The target is a bacterial globin.

Target sequence: MTKEHVSDMVMDLYQKFPEVKTYFNFVFNPNEHKLMEQARLKVANEYFPLKRKRPKARRSVAQNYIKHFKNLGVKEELICEFMWYNLGLMHTFLEAKPQGLAFFKSFLSSYKQALQFVNYHQLLPLYKAPIIEIYEASKNWPNAYDFEQSLSLIDDI

Starting binder: QKRKRTPDDDELEAAILAGFTPEETYLWRQAVADDDDAYDGYADFEWGPDNRELRKAALRRAFGR

Backbone model:
């Protein structure tokens, strides 16, 4: 068995099994794994703090991390996972507490960013479910039309 | 200007973190070590104790669980 054959097998396992993916990301990219984990914790603290009662809900925190990851050359799969984690937090935040128009505009901006990213990097099959979940929920939001139009950013839905 | 932490705040944090490993608790505390109560955010409300499970779920997902 050649190194190339083993590499192909590893990539297939990496893509098919989330726990294999997590393990190899930790083993081969420990700094990226820790960085991504820290980023998720910081964003979670923005919307759902444990030590304080008042969320800050600053969209810039996640956006600064995304900019930082791109500058560092972090793998696009990891950046994409972070984008959809952040969208999941924003969606949960909105479901728990009504928000003003500024929040819906911020949410749309983050959704469009993630759609563009997932399409450009050919990751769409992995994210169809959360794309559809947010789209269906958006039908009740003040900017529903903009969420519907944002789907033009992806080639196949 | 900063609100001092109360025993109730510490108790809630401890109750939520009880569902996490010592390593996860350490990583959380490191990540939020410089957090404060400054009015520099966009929310004008406070979470009550009734949203404990939302906070726990967000943290669980941050660790990939």
């Amino acid at each position: 068995m050649t190194k190339e054959h083993v590499s192909d097998m590893v990539m297939d396992l990496y893509q098919k099994f989330p726990e294999v993916k997590t393990y190899f990301n930790f083993v081969f990219n420990p700094n990226e794994h820790k960085l991504m984990e820290q980023a998720r914790l910081k964003v979670a603290n923005e919307y759902f703090p444990l030590k304080r009662k008042r969320p800050k809900a600053r969209r810039s925190v996640a956006q600064n991390y995304i900019k930082h990851f791109k500058n560092l050359g972090v793998k696009e799969e990891l950046i994409c996972e972070f984008m959809w984690y952040n969208l999941g937090l924003m969606h949960t935040f909105l479901e728990a507490k009504p928000q003003g128009l500024a929040f819906f505009k911020s949410f749309l901006s983050s959704y469009k960013q993630a759609l563009q990213f997932v399409n450009y990097h050919q990751l769409l099959p992995l994210y169809k479910a959360p794309i559809i979940e947010i789209y269906e929920a958006s039908k009740n939001w003040p900017n529903a039309y903009d969420f519907e139009q944002s789907l033009s950013l992806i080639d196949d839905i | 200007q900063k609100r001092k932490r109360t025993p109730d705040d510490d108790e809630l944090e401890a109750a939520i973190l009880a569902g996490f490993t010592p390593e996860e608790t350490y990583l959380w505390r490191q990540a939020v070590a410089d957090d404060d109560d400054a009015y520099d955010g966009y929310a004008d409300f406070e979470w009550g104790p009734d949203n404990r499970e939302l906070r726990k779920a967000a943290l669980r997902r941050a660790f990939g669980r």

Every structure and every effect on binding described here is a computational prediction, not a measurement.

Do Gly41Asp and Arg55Met bring stronger predicted binding than the starting design, the first parent? Its Gly41 grazes the target's Lys56 and Arg58, while its Arg55 lies against the target's Phe48 and Leu50 and hydrogen-bonds to the Pro49 backbone. No, predicted binding weakens greatly. Asp41 finds no lasting partner, Met55 keeps the packing but not the hydrogen bond, and the binder shifts. The lost bond may matter, but either substitution could be responsible.

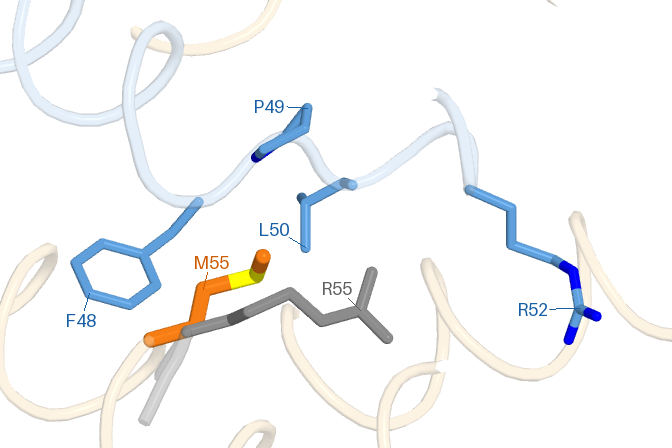
Arg55Met by the target's Phe48, Pro49, Leu50 and Arg52, with the old side chain gray, the new one orange and the target's residues blue. Throughout, dashed lines are the polar contacts of just the one model drawn; a bond that most other predictions lack is treated as absent in the text.

What's the predicted verdict on Phe45Leu, which replaces a binder loop's ring resting on the target's Pro55, Phe93 and Lys97? Unfavorable: much weaker binding. The candidate has no reliable placement on the target. Leucine is still hydrophobic, so the ring's size and flat face probably count.

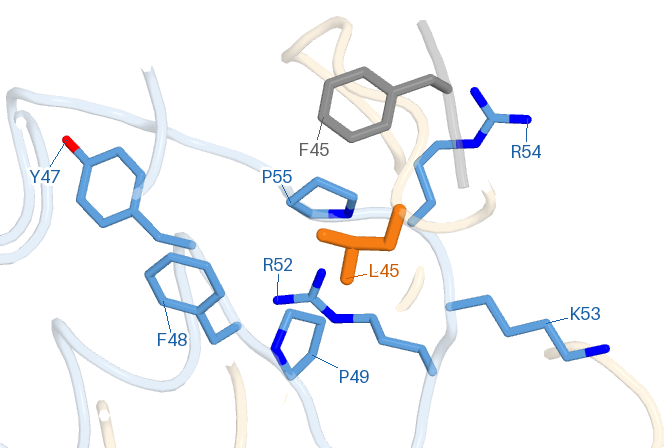
Phe45Leu laid onto the parent's pose, near the target's Phe48, Arg54 and Pro55.

If we make Glu13Asp and Phe45Asp, shortening a first-helix side chain that touches the target's Leu50 and Lys51 and putting a charge in place of that same ring, do we lose predicted affinity? Yes, it falls sharply. Again no dependable complex emerges. A carboxylate is likely a poor match for the target's nonpolar Pro55 and Phe93, though the shorter reach of Asp13 may contribute.

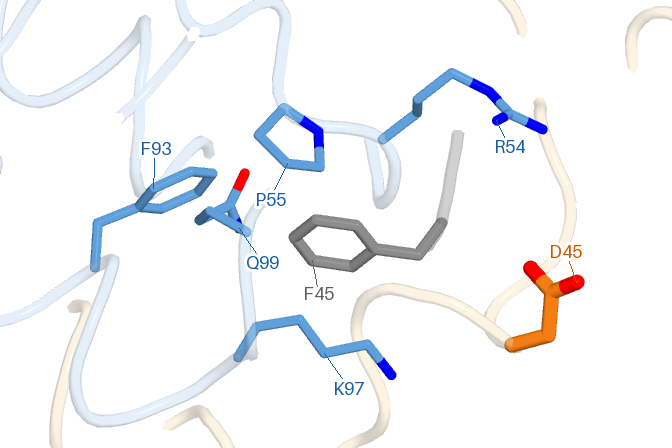
Phe45Asp laid onto the parent's pose, near the target's Pro55, Phe93 and Lys97.

Does Gly41Pro, at the loop glycine that skims the target's Lys56 and Arg58, strengthen predicted binding? No, it becomes far weaker. Pro41 makes no sustained contact, and the binder's neighboring Asp40 loses its salt bridge to the target's Lys56, although the binder's Asp35 gains one. Proline restricts the backbone and may distort the loop.

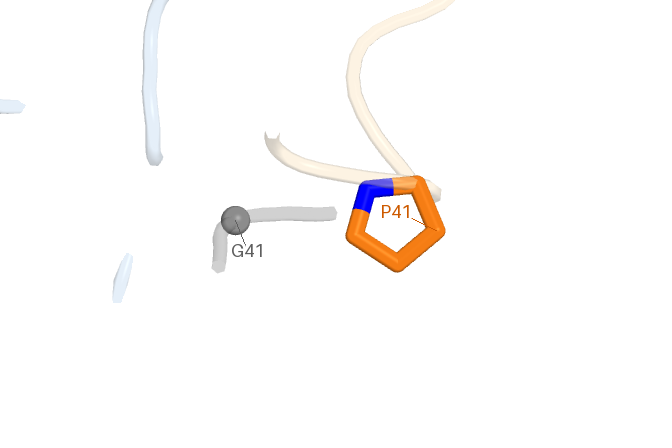
Gly41Pro with the old binder laid onto the new pose, and no target residue close enough to draw.

How are Ile16Val, Ala43Gln and Phe45Gln predicted to fare, given that Ile16 touches the target's Leu50, Ala43 its Pro55, and Phe45 its Pro55, Phe93 and Lys97? Unfavorably, with much weaker binding. Val16 still reaches Leu50, but Gln43 has no regular partner and Gln45 retains only Lys97. Taking nonpolar cover off the target's Pro55 and Phe93 is a plausible cause, though the substitutions cannot be judged separately.

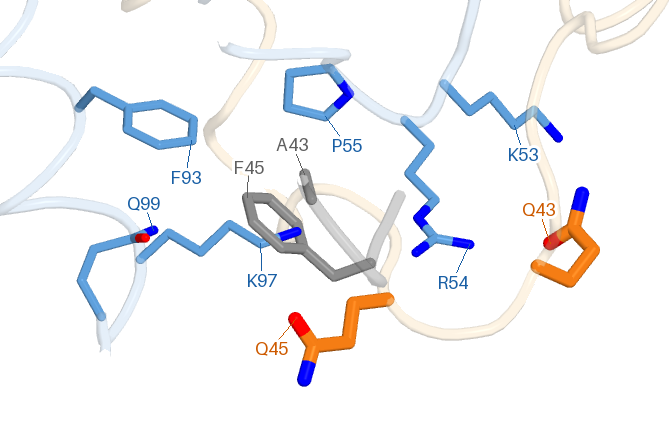
Phe45Gln and Ala43Gln near the target's Arg54, Pro55, Phe93 and Lys97.

Does Phe63Glu cost predicted affinity, where the parent's third helix sets a ring against the target's Glu37 and Leu41? Yes, a great deal. The candidate cannot be placed with confidence. Glutamate would remove hydrophobic packing from Leu41 and bring a like charge near Glu37, both probably unwelcome.

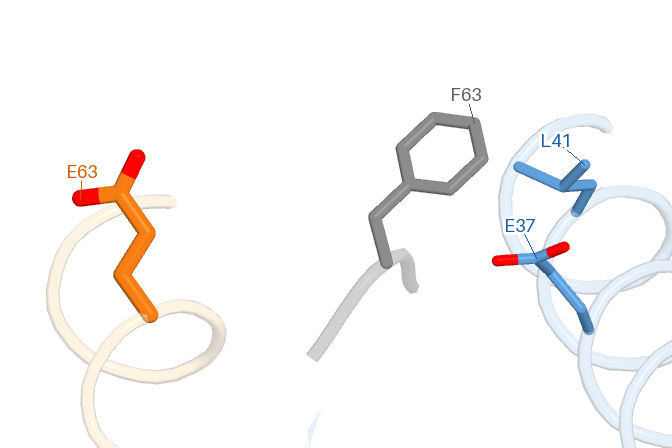
Phe63Glu laid onto the parent's pose, beside the target's Glu37 and Leu41.

Do Ala31Trp and Ala58Met improve on the parent's predicted binding? Its Ala31 touches the target's Leu41 and its Ala58 the target's Phe48, and their backbones hydrogen-bond to the target's Lys42 and Tyr85, respectively. No, binding is expected to weaken greatly. Trp31 lies against the target's Leu41 and Lys42, and Met58 spreads over its Phe48, Leu89 and Thr92. Yet both hydrogen bonds go, and the binder's Ile16 and Leu17 let go of the target's Leu50. Extra bulk at one or both sites may keep the helices from seating properly.

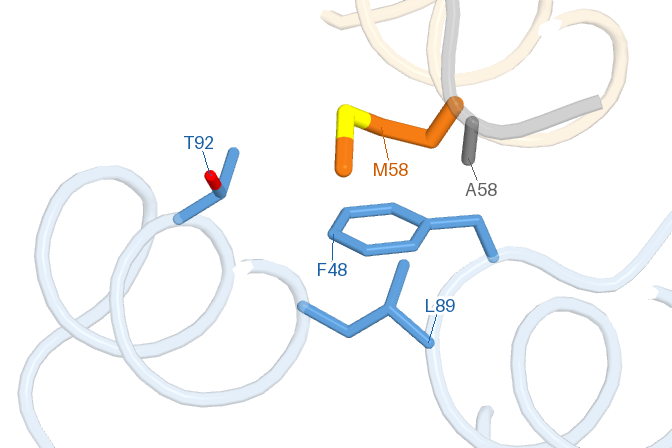
Ala58Met among the target's Phe48, Leu89 and Thr92.

What's the predicted verdict on Arg3Tyr, Ala38Ser and Asp50Glu, where Arg3 brushes the target's Lys53, Ala38 brushes its Lys56, and Asp50 has no settled contact? Favorable: stronger binding, and this candidate becomes the parent. None of the new side chains holds the target steadily. Elsewhere, the binder's Arg55 gains a hydrogen bond to the target's Arg52 backbone, its Arg61 one to the target's Thr92, and its Asp35 a salt bridge to the target's Lys56, while some other contacts lapse. Removing a positive charge near the target's basic loop may help, but the contacts single out no substitution.

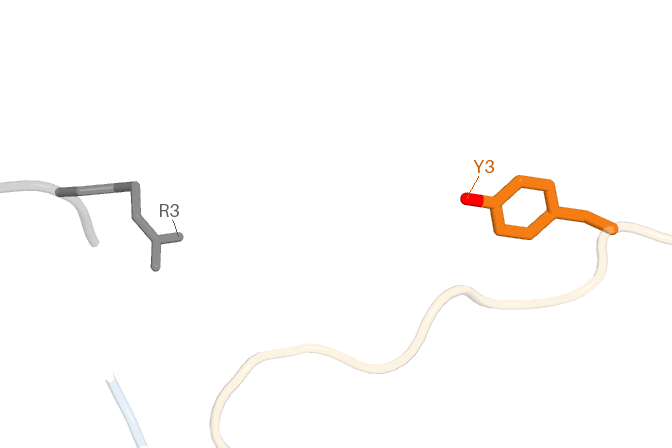
Arg3Tyr with the old binder laid onto the new pose, and no target residue close enough to draw.

If we make Ala43Ile, enlarging a loop side chain that touches only the target's Pro55, do we lose predicted affinity? No, we gain it, and the substitution is carried forward. Ile43 covers the target's Pro55, Lys56, Ala57 and Phe93, and its backbone hydrogen-bonds to the target's Arg54. The binder's Asp9 also gains a salt bridge to the target's Lys53. A branched hydrocarbon seems to fill nonpolar space that alanine leaves open and that the earlier glutamine fails to use.

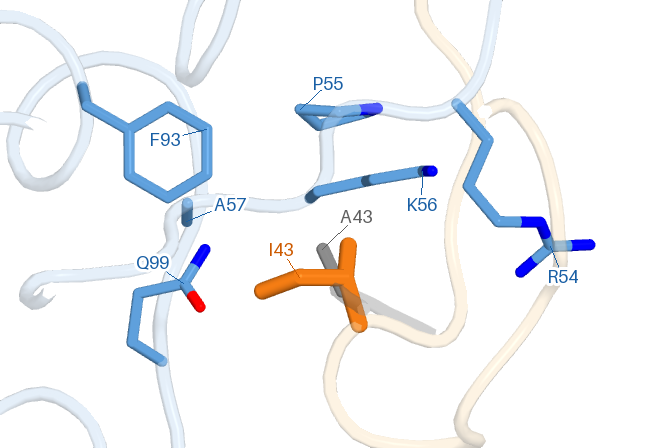
Ala43Ile by the target's Arg54, Pro55, Lys56, Ala57 and Phe93.

Do Phe45Leu and Phe63Tyr bring stronger predicted binding than this new parent, whose Phe45 meets the target's Pro55, Phe93 and Lys97 and whose Phe63 meets its Glu37 and Leu41? No, it weakens greatly. The binder shifts, and Leu45 lands on the target's Ala96 and Lys97. Tyr63 touches the target's Leu41, Ala44 and Leu50 and hydrogen-bonds to its Phe48 backbone. Since Phe45Leu also fares badly alone, it is the likelier cause, and the tyrosine's own effect stays uncertain.

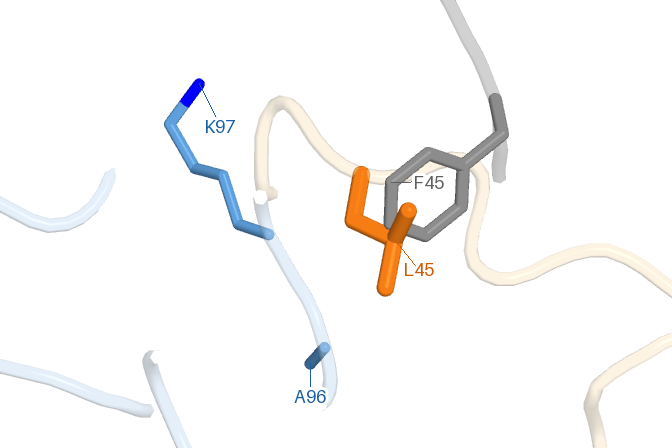
Phe45Leu with the old binder laid onto the new pose, beside the target's Ala96 and Lys97.

What's the predicted verdict on Arg5Pro and Gly41Ser, when Arg5 leans on the target's Lys51 and hydrogen-bonds to its backbone, and Gly41 now has no lasting contact? Unfavorable: much weaker binding. No trustworthy arrangement of the complex appears. Proline cannot supply arginine's hydrogen bond and serine reduces the loop's freedom, so either could contribute.

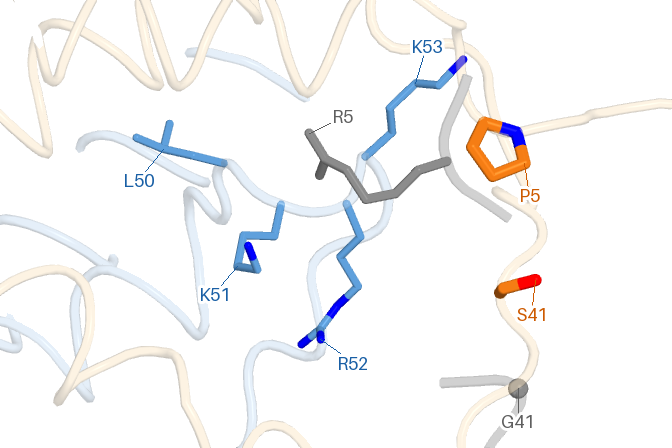
Arg5Pro and Gly41Ser laid onto the parent's pose, with the target's Leu50, Lys51, Arg52 and Lys53.

If we make Gly41Ser alone, at that position with no regular target partner, does predicted affinity fall? Yes, steeply. Ser41 only grazes the target's Lys56, and the binder's Asp36 loses its backbone hydrogen bond to that lysine. So small a change in contacts hardly explains the drop; in this parent, the loop may depend on glycine's flexibility.

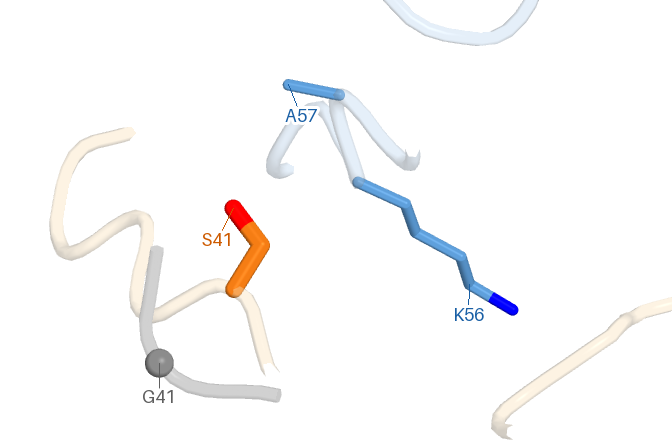
Gly41Ser with the old binder laid onto the new pose, near the target's Lys56 and Ala57.

Do Leu12Asp and Gly41Ser, replacing two residues that make no sustained target contact, strengthen predicted binding? Yes, and both pass into the new parent. Asp12 just reaches the target's Lys53, and Ser41 its Lys56. The binder's Tyr3 now hydrogen-bonds to the side chain and backbone of that Lys53, and its Val32 meets the target's Leu50, though its Asp36 loses a salt bridge to the target's Lys56. Only Leu12Asp separates this candidate from the previous one, so it accounts for the turnaround in the presence of Ser41. Its negative charge probably suits the target's lysine- and arginine-rich loop.

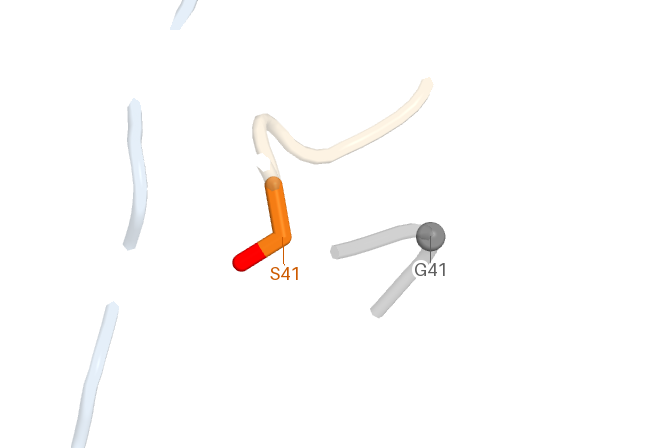
Gly41Ser with the old binder laid onto the new pose, and no target residue close enough to draw.

How is Leu17Ile predicted to fare, at a first-helix residue that rests on the target's Leu50? Unfavorably, with weaker binding. Ile17 keeps that contact, but the binder's Val32 loses it, and its Tyr3 loses the hydrogen bond to the target's Lys53 side chain. New hydrogen bonds from the binder's Ser41 and Tyr42 evidently do not compensate. Isoleucine branches closer to the backbone, which may disturb the fit around Leu50.

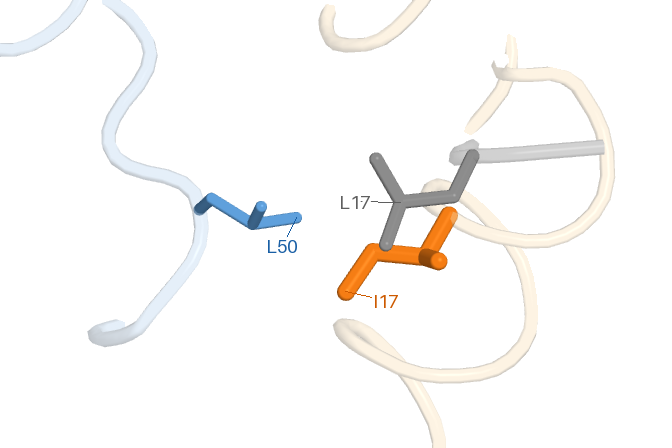
Leu17Ile beside the target's Leu50.

If we make Glu46Trp, replacing a loop glutamate that lies along the target's Lys53 and Arg54, do we lose predicted affinity? Yes, it falls sharply. The candidate finds no convincing position on the target. The substitution removes a negative charge from between basic residues and adds a bulky ring, and either could upset the pairing of the loops.

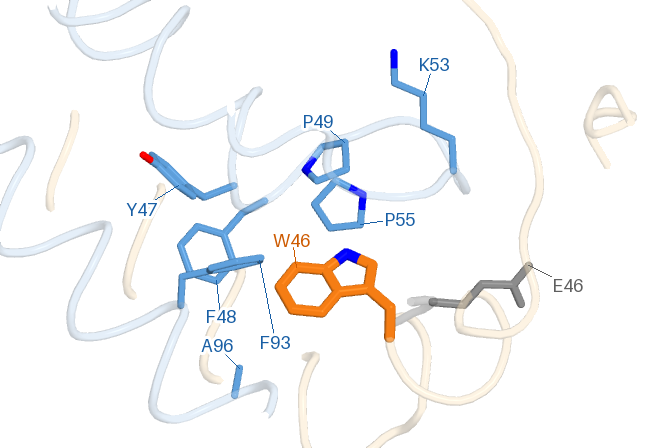
Glu46Trp near the target's Phe48, Pro49, Lys53 and Pro55.

Does Tyr42Asp, replacing a ring that lies against the target's Arg52, Arg54 and Lys56, bring stronger predicted binding? No, it roughly matches the parent, which is retained. Asp42 has no steady partner, and the binder's Ile43 loses its backbone hydrogen bonds. Meanwhile, the binder's Glu46 gains a salt bridge to the target's Arg54, and its Ser41 a hydrogen bond to the target's Lys56 backbone. These gains and the added negative charge may offset the losses.

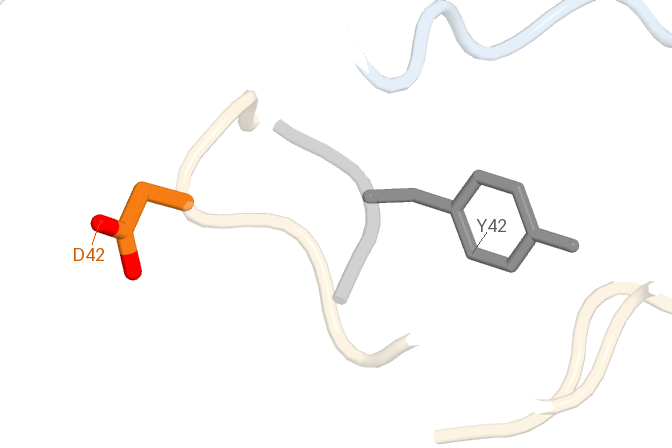
Tyr42Asp with the old binder laid onto the new pose, and no target residue close enough to draw.

Which design comes out best? It is the one carrying Arg3Tyr, Leu12Asp, Ala38Ser, Gly41Ser, Ala43Ile and Asp50Glu. It is predicted to bind far better than the starting design, with a confidently modelled interface.

Final binder: QKYKRTPDDDEDEAAILAGFTPEETYLWRQAVADDDDSYDSYIDFEWGPENRELRKAALRRAFGR

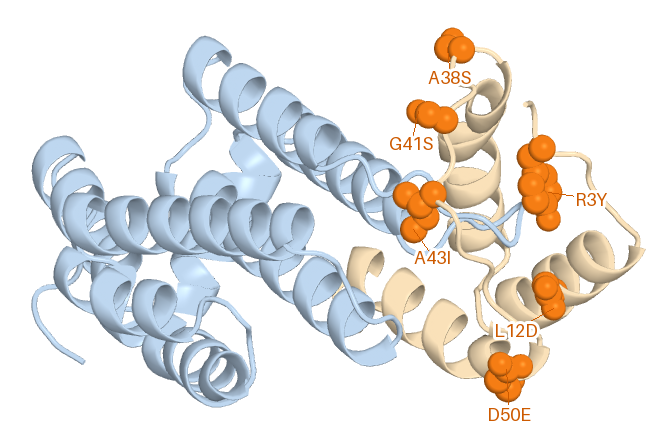
The whole final complex, with the target pale blue, the binder pale orange and the side chains that differ from the start as orange spheres.

What, then, does this target want from a binder? The predictions favor well-fitted hydrophobic packing bordered by acidic residues. Around the target's Pro55, Phe93 and Lys97, they favor isoleucine at binder position 43 and phenylalanine at 45. The binder's Trp47, never varied, joins these and reaches the target's Phe48. The target's Leu50 is met by the binder's Ile16, Leu17 and Val32, with leucine preferred to isoleucine at 17, and the target's Leu41 by the binder's Trp28, Ala31, Ala62 and Phe63.

Along the target's basic loop, from Lys51 to Arg58, the predictions favor negative charge, as offered by the binder's Asp9, Asp12, Glu13, Asp35 and Glu46, though an aspartate at 42 brings no net gain. The binder's Tyr3, Arg5 and Arg55 add hydrogen bonds to the target's backbone.

The predictions disfavor leucine or polar residues at binder position 45, glutamate at 63, tryptophan at 46, and enlarging the alanines at 31 and 58 together. Position 41 calls for caution: proline is disfavored, and serine appears in an improved candidate only alongside Asp12.